# Tuning a nanobody against a Halobaculum Mrr domain protein

The target is a type IV restriction endonuclease Mrr domain-containing protein from Halobaculum, possibly just one domain of it.

Target sequence: MRHPADRLAALPDGKFAAFAERLGGIWPEFEAAASPATPDGTVEVSLTRDRPEGPPERAVVSLRREPVTAADVDEFAAFADERDLTFAVLATVDEVDPDATRRARAGPVDVYDGVGLVSLARDADVTLPAADGDDREHE

Starting nanobody: QVQLQESGGGLVQAGGSLRLSCAASGSITSNDVMGWYRQAPGKQREFVAISRNGKITYAGSVKGRFTISRDNAKNTVYLQMNSLEPEDTAVYYCNVYNLFSDYWGQGTQVTVSA

Folding the sequences together gives this model.
Amino acid sequence: MRHPADRLAALPDGKFAAFAERLGGIWPEFEAAASPATPDGTVEVSLTRDRPEGPPERAVVSLRREPVTAADVDEFAAFADERDLTFAVLATVDEVDPDATRRARAGPVDVYDGVGLVSLARDADVTLPAADGDDREHE
Amino acid sequence: QVQLQESGGGLVQAGGSLRLSCAASGSITSNDVMGWYRQAPGKQREFVAISRNGKITYAGSVKGRFTISRDNAKNTVYLQMNSLEPEDTAVYYCNVYNLFSDYWGQGTQVTVSA
Repeated sequence: MRHPADRLAALPDGKFAAFAERLGGIWPEFEAAASPATPDGTVEVSLTRDRPEGPPERAVVSLRREPVTAADVDEFAAFADERDLTFAVLATVDEVDPDATRRARAGPVDVYDGVGLVSLARDADVTLPAADGDDREHE
Repeated sequence: QVQLQESGGGLVQAGGSLRLSCAASGSITSNDVMGWYRQAPGKQREFVAISRNGKITYAGSVKGRFTISRDNAKNTVYLQMNSLEPEDTAVYYCNVYNLFSDYWGQGTQVTVSA
């Protein structure tokens, strides 16, 4: 039996990008826009929200298929700093290395693995992509 | 859940100084945005200062006069207010937010007399 995150990892690129767009629904107070996938298959979802008379909040959710390493966290932290992001989320439908989790805890990047991503989507009532007609266990 | 308790408000003469404190209960990280807003009677709440992960932003009207600082070990944010003017009279609110949650304190009154 496959975890729901495995189905996300198996999506064709177009459906993966469409799912990435829906992730904005996890944060309904934000306006979301997905960018085209990068050459390595990563999809970025930009989140913006106005605050009363303060600077606007800008965030990026970077969604990838591959595991997240500590080097990836450092690289995304540099990206967030360059764009002056309020929040930065690095998410994967796979695993986050333990070193990456420790690195993220000390810095400005939040990380989510596939299990965590499914939990966030479920809690926010964001629809996960349907299985391709397969009879699959949800757990 | 995070609960916020402001203190340090009061009455002060123009040109004077006050220091506001806001203690947060619960788990706060350096990546949470902590800051101060204020609301004068009959006006909209306005941004004063915020701090996130070492980055600090001030409203133009207070830059150079107010200083935000934070003690992560005590889950506390401070606002040092110098060179106070009557126009700074307001209820000052502590705010903590992240992508999921937005918490506000009950406010503390600051009154600057001419």

Residues are numbered sequentially along each chain, without an antibody numbering scheme. All structures and outcomes here come from a predictive model, so real binding may differ.

The site spans helices, strands and loops. The nanobody's CDR3 lies against the target's hydrophobic Trp27, Phe30, Phe87 and Leu120 and its charged Arg51 and Glu57. CDR2 reaches target Asp81, Asp84 and Thr86, CDR1 touches Phe87 and Pro108, and the framework meets the target loop around Pro55.

Each candidate is compared with the parent sequence, the best design up to that point. Substitutions are always in the nanobody.

## Candidate 1: Lys55→Val + Tyr97→Trp + Leu99→Phe

In CDR2, Lys55 forms salt bridges with target Asp81 and Asp84. In CDR3, Tyr97 lies against target Arg51, Glu57 and Phe87 and hydrogen-bonds to that glutamate, while Leu99 nestles among target Trp27, Phe30 and Phe87.

Predicted binding is much weaker, and the model cannot place the nanobody reliably. Losing the charge pairing or crowding CDR3 with larger rings could each be responsible.

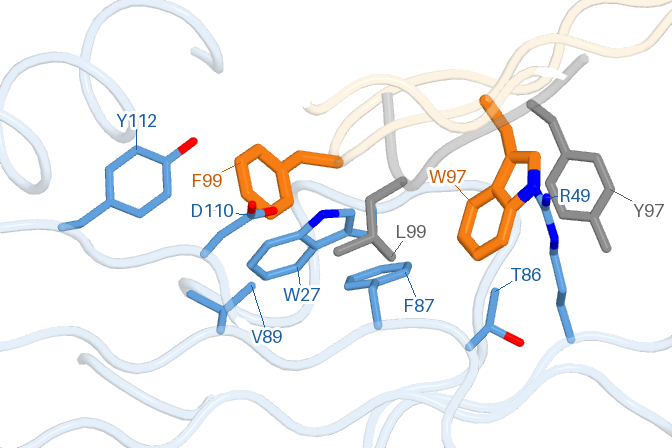
Leu99→Phe and Tyr97→Trp near target Trp27, Arg49 and Phe87, with old side chains in gray, new ones in orange and target residues in blue. Dashes in these pictures mark polar contacts in a single prediction; the text follows the consensus of the predictions, so the two can differ.

## Candidate 2: Asn31→Tyr + Arg52→Tyr + Tyr97→Val

Asn31 in CDR1 touches target Pro108. Arg52 in CDR2 rests on target Thr86 and hydrogen-bonds to its backbone, and Tyr97 has its hydrogen bond to target Glu57.

The trio is predicted to destabilize the complex severely, leaving no dependable binding mode. It replaces hydrogen-bonding residues in all three loops, so no single substitution can be blamed.

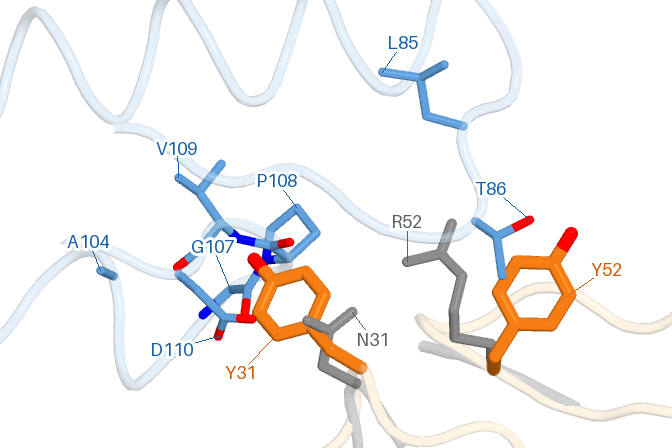
Arg52→Tyr and Asn31→Tyr overlaid on the parent's pose, near target Thr86, Pro108 and Asp110.

## Candidate 3: Ser101→Gly

Ser101 sits in CDR3 and makes no consistent contact with the target.

Removing its side chain is expected to hurt badly, and the docking becomes uncertain. Contacts do not explain this, though glycine may loosen the loop that presents Leu99 and Phe100.

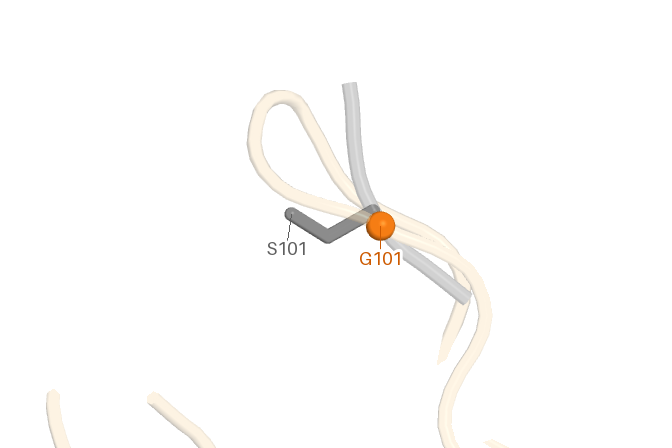
Ser101→Gly overlaid on the parent's pose, with no target residue near enough to draw.

## Candidate 4: Asn98→Val

Asn98, also in CDR3, only grazes target Arg49 and Phe87.

Valine is predicted to be strongly deleterious, with no trustworthy placement on the target. Such light contacts hardly account for that. Perhaps a side chain that branches so close to the backbone suits the loop's shape poorly.

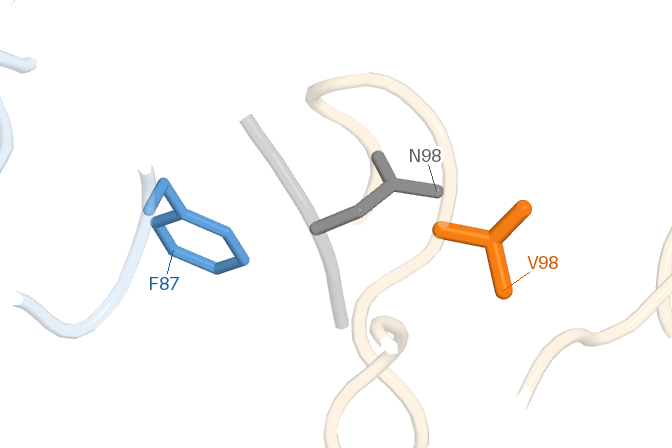
Asn98→Val overlaid on the parent's pose, beside target Phe87.

## Candidate 5: Asn98→Asp

Here the same asparagine, at the fringe of target Arg49 and Phe87, keeps its shape but gains a negative charge.

Predicted binding is reduced, though less than with valine, and the pose is again unresolved. Since even a close mimic falls short, the neutral amide may matter, possibly for holding CDR3 in shape.

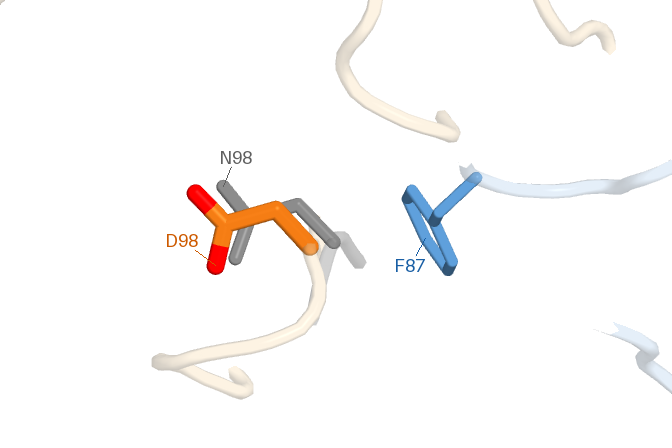
Asn98→Asp beside target Phe87.

## Candidate 6: Asn31→His + Val33→Tyr + Asn98→Lys

In CDR1, Asn31 contacts target Pro108 and Val33 leans on target Phe87. Asn98 brushes that same phenylalanine and target Arg49.

Together they are expected to hurt a great deal, and no reliable complex emerges. Tyrosine may be too large for valine's place, but losing Asn98 has already been costly without other changes.

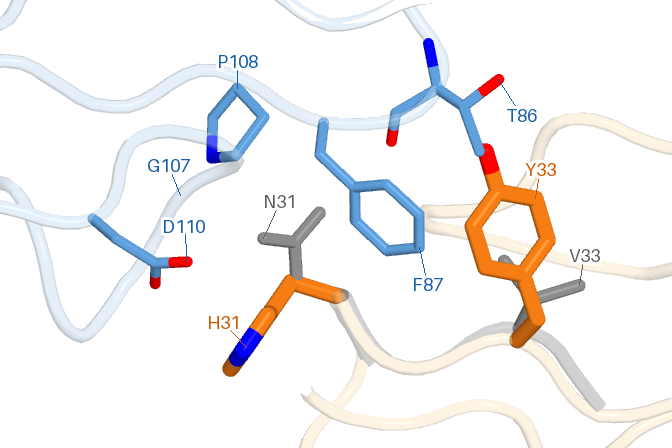
Asn31→His and Val33→Tyr overlaid on the parent's pose, near target Phe87, Pro108 and Asp110.

## Candidate 7: Asn31→Arg + Val33→Tyr + Asn98→Asp

The same positions change: Asn31 by target Pro108, Val33 against target Phe87, and Asn98 at the edge of target Arg49 and Phe87.

Predicted binding is weaker, and the nanobody's position remains in doubt. Asn98→Asp alone gives a similar result, so this says little about either CDR1 substitution.

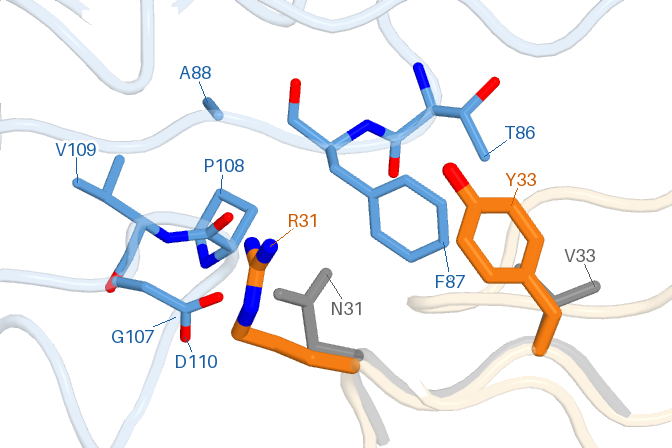
Asn31→Arg and Val33→Tyr overlaid on the parent's pose, near target Phe87, Gly107, Pro108 and Asp110.

## Candidate 8: Tyr97→Ser

Tyr97 fills the space by target Arg51, Glu57 and Phe87, and hydrogen-bonds to the glutamate.

Serine is predicted to stabilize the complex greatly, and this candidate becomes the parent sequence. Ser97 gives up the ring's packing but keeps a hydrogen bond to target Glu57. Elsewhere, nanobody Asn31 now bonds to the backbone of target Gly107, and framework Tyr37 and Arg45 settle against target Pro52, while nanobody Ile50 loses touch with target Pro55.

The likely lesson is that tyrosine was propping the partners apart. A much shorter hydroxyl-bearing side chain can serve the same glutamate and let the nanobody reseat.

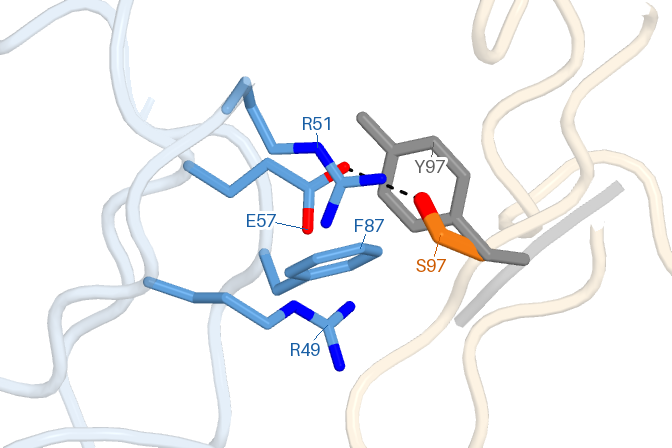
Tyr97→Ser among target Arg49, Arg51, Glu57 and Phe87.

## Candidate 9: Lys55→Arg + Ser97→Thr + Phe100→Leu

In the new parent, Lys55 pairs with target Asp84, Ser97 bonds to target Glu57, and Phe100 in CDR3 presses against target Trp27 and Leu120.

Conservative as they look, these substitutions are predicted to be highly deleterious, and the model loses its clear pose. Threonine's extra methyl may crowd position 97, or leucine may cover the hydrophobic patch poorly. Neither can be separated from the arginine's effect.

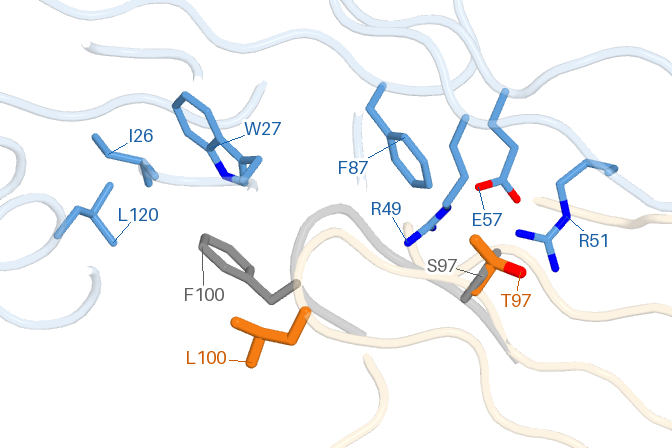
Phe100→Leu and Ser97→Thr overlaid on the parent's pose, near target Trp27, Glu57, Phe87 and Leu120.

## Candidate 10: Asn53→Phe

Asn53 in CDR2 makes only glancing contact with target Gly107 and Pro108.

Predicted binding is essentially unchanged, so the parent stays. Phe53 does lie against both target residues, as aromatic rings often do with glycine and proline, but the extra contact apparently adds little by itself.

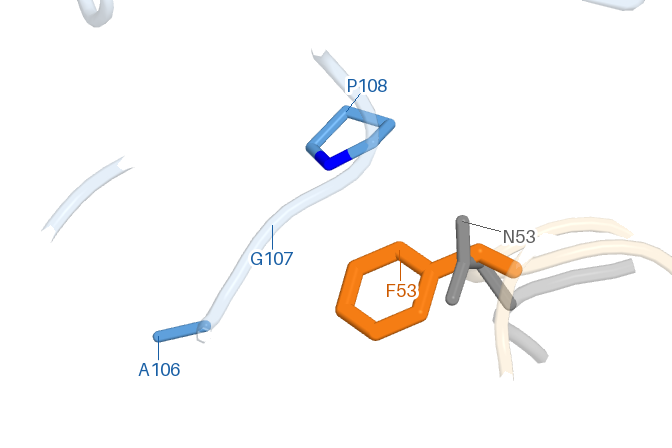
Asn53→Phe beside target Ala106, Gly107 and Pro108.

## Candidate 11: Ser101→Glu

In this parent, Ser101 lightly touches target Glu29 and Arg49.

Glutamate is expected to hurt. It merely skims target Arg49, forming no salt bridge, and the nearby target Glu29 may repel it. With glycine also unfavorable in the starting design, a small, neutral side chain seems to suit this spot.

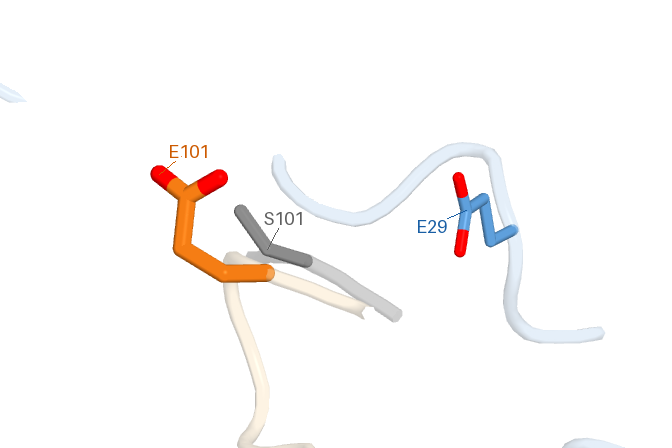
Ser101→Glu near target Glu29.

## Candidate 12: Ser97→Gly

Ser97 hydrogen-bonds to target Glu57, and glycine takes away the side chain altogether.

The change is predicted to destabilize the complex. The hydrogen bond disappears, Gly97 has only faint contact with target Arg49 and Phe87, and framework Trp104 comes away from target Pro52. Smallness alone seems insufficient: the hydroxyl probably contributes, and glycine may also make the loop too flexible.

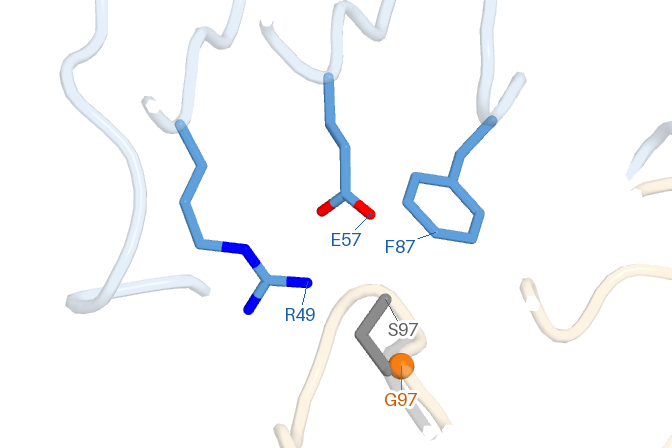
Ser97→Gly near target Arg49, Glu57 and Phe87.

## Candidate 13: Asn95→Phe

Asn95, at the base of CDR3, hydrogen-bonds to target Arg51.

Predicted binding is sharply reduced, with no settled arrangement of the partners. Phenylalanine cannot accept that hydrogen bond, and its bulk probably fits poorly in this charged region.

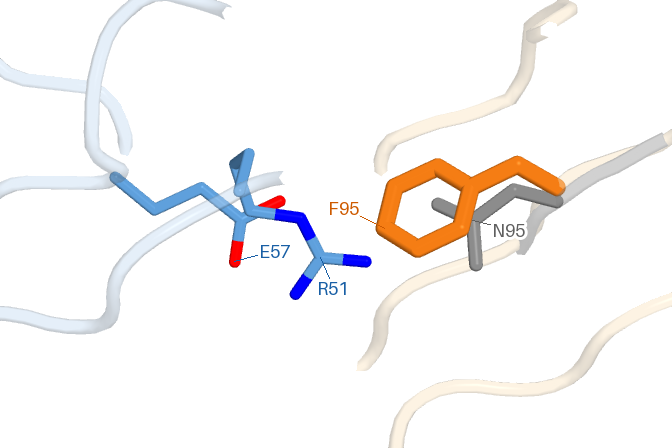
Asn95→Phe overlaid on the parent's pose, near target Arg51 and Glu57.

## Candidate 14: Asn31→Arg + Asn53→Phe + Thr57→Glu

Asn31 now touches target Pro108 and hydrogen-bonds to target Asp110 and the Gly107 backbone. In CDR2, Asn53 grazes target Gly107 and Pro108, while Thr57 has no lasting contact.

Predicted binding is improved, and all three substitutions pass into the parent sequence. Arg31 hydrogen-bonds to the backbone of target Ala104, Arg105 and Gly107, lies along Gly107, Pro108 and Asp110, and forms a salt bridge with that aspartate. Phe53 covers target Gly107 and Pro108. Nanobody Arg52 trades its backbone hydrogen bond from target Thr86 to Leu85 and gains a salt bridge with target Asp84. The nanobody's new Glu57 also sits near that aspartate, a potentially repulsive pairing.

Arginine suits a helix end, where exposed backbone carbonyls welcome positive donors. That makes Arg31 a plausible contributor, especially as Phe53 alone was neutral, but neither Arg31 nor the new glutamate is tested separately.

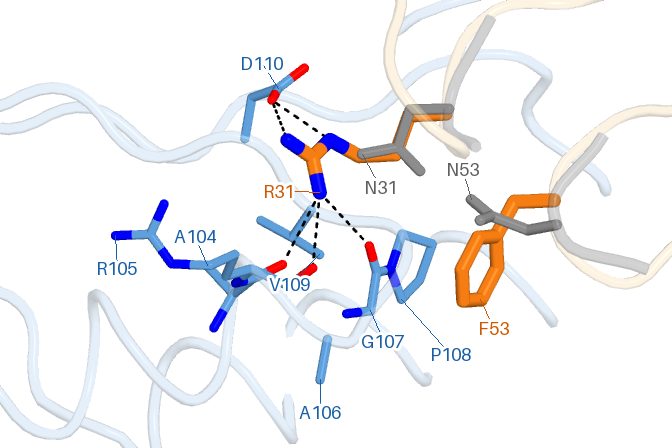
Asn31→Arg and Asn53→Phe along the target stretch from Ala104 to Asp110.

## Candidate 15: Ile28→Val

Ile28 in CDR1 has no persistent contact with the target.

Trimming it is predicted to be neutral, and the parent is retained. Val28 likewise stays off the interface, which probably explains the tolerance. Nanobody Lys55 picks up a hydrogen bond to the backbone of target Asp81, without evident benefit.

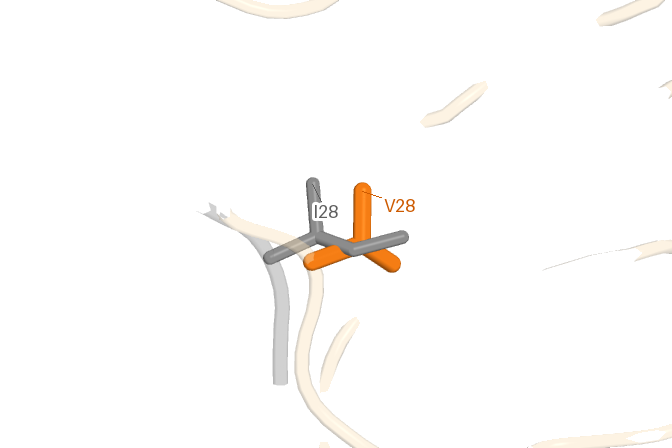
Ile28→Val, with no target residue close enough to appear.

## Candidate 16: Leu99→Lys

Leu99 sits in the aromatic cluster of target Trp27, Phe30 and Phe87.

With lysine there, predicted binding is far weaker. Lys99 still touches target Trp27 and Phe87 and reaches target Asp110 for a salt bridge, but loses Phe30. Nanobody Arg31 stops packing against target Pro108 and Asp110, and nanobody Val33 shifts from target Phe87 to Thr86. New CDR2 contacts with target Asp81 and Asp84 do not compensate.

The salt bridge probably cannot repay the cost of putting a charge in a hydrophobic pocket, and it may compete with Arg31 for the same aspartate.

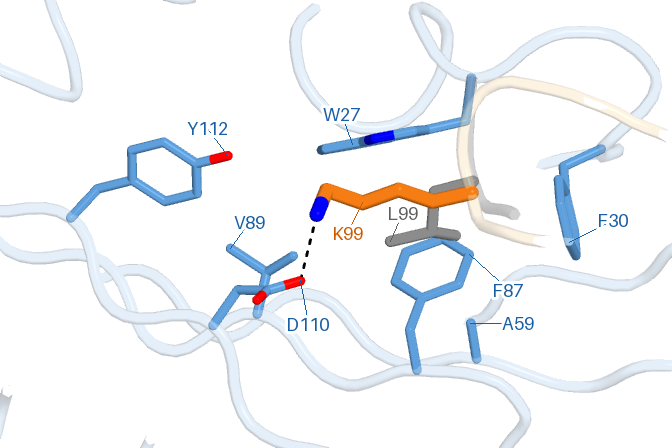
Leu99→Lys among target Trp27, Phe30, Phe87 and Asp110.

## Candidate 17: Ser97→Arg

Arginine replaces the serine that hydrogen-bonds to target Glu57, putting a positive charge opposite the acid.

This is expected to hurt severely, and the parent stands. Arg97 forms a salt bridge with target Glu57 and packs against it and Arg51, but its charge lands close to both target Arg49 and Arg51. Nanobody Tyr37 slides from target Pro52 to Glu53, and nanobody Phe47 loses its backbone hydrogen bond with that proline. Nanobody Arg31 gains contact with target Val109 and nanobody Glu57 moves away from target Asp84, neither enough to rescue it.

Repulsion and renewed bulk probably outweigh the ion pair, consistent with this position preferring something small and uncharged.

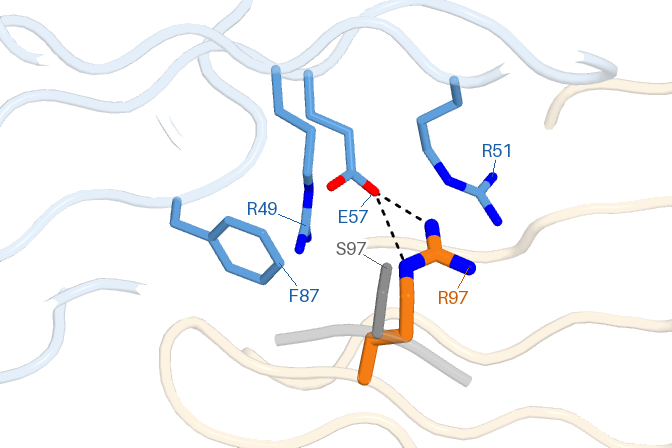
Ser97→Arg among target Arg49, Arg51, Glu57 and Phe87.

## What this target wants

The best design is candidate 14, which carries Asn31→Arg + Asn53→Phe + Thr57→Glu + Tyr97→Ser. Its interface is modelled with confidence, and its predicted binding is much stronger than the starting nanobody's.

Final sequence: QVQLQESGGGLVQAGGSLRLSCAASGSITSRDVMGWYRQAPGKQREFVAISRFGKIEYAGSVKGRFTISRDNAKNTVYLQMNSLEPEDTAVYYCNVSNLFSDYWGQGTQVTVSA

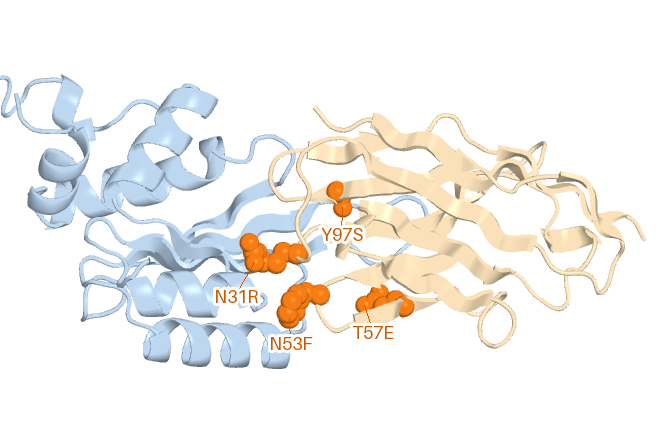
The whole final complex, with the target in pale blue, the nanobody in pale orange and the side chains that differ from the start as orange spheres.

The predictions favor a CDR3 that matches two neighboring surfaces. Against target Trp27, Phe30, Phe87 and Leu120, they favor hydrophobic side chains, supplied by Leu99 and Phe100, with CDR1's Val33 alongside. Against target Arg51 and Glu57, they favor compact polar partners: Asn95 and Asp102 for the arginine and, most clearly, Ser97 for the glutamate. Asn98 and Ser101 are best kept despite their modest contacts.

Around that core, the favored design offers positive charges to the target's acids, with Arg31 at Asp110 and the nearby helix end, and Arg52 and Lys55 at Asp84. Its framework residues Tyr37, Arg45, Phe47 and Trp104 cradle the target's Pro52 loop. Position 53 accepts asparagine or phenylalanine, and the value of the nanobody's Glu57 remains unknown.

The predictions argue against bulk at positions 95 and 97, glycine at 97 or 101, acids at 98 or 101, and lysine at 99. A new salt bridge is a poor trade here when it puts a charge among aromatic rings or beside the target's own arginines.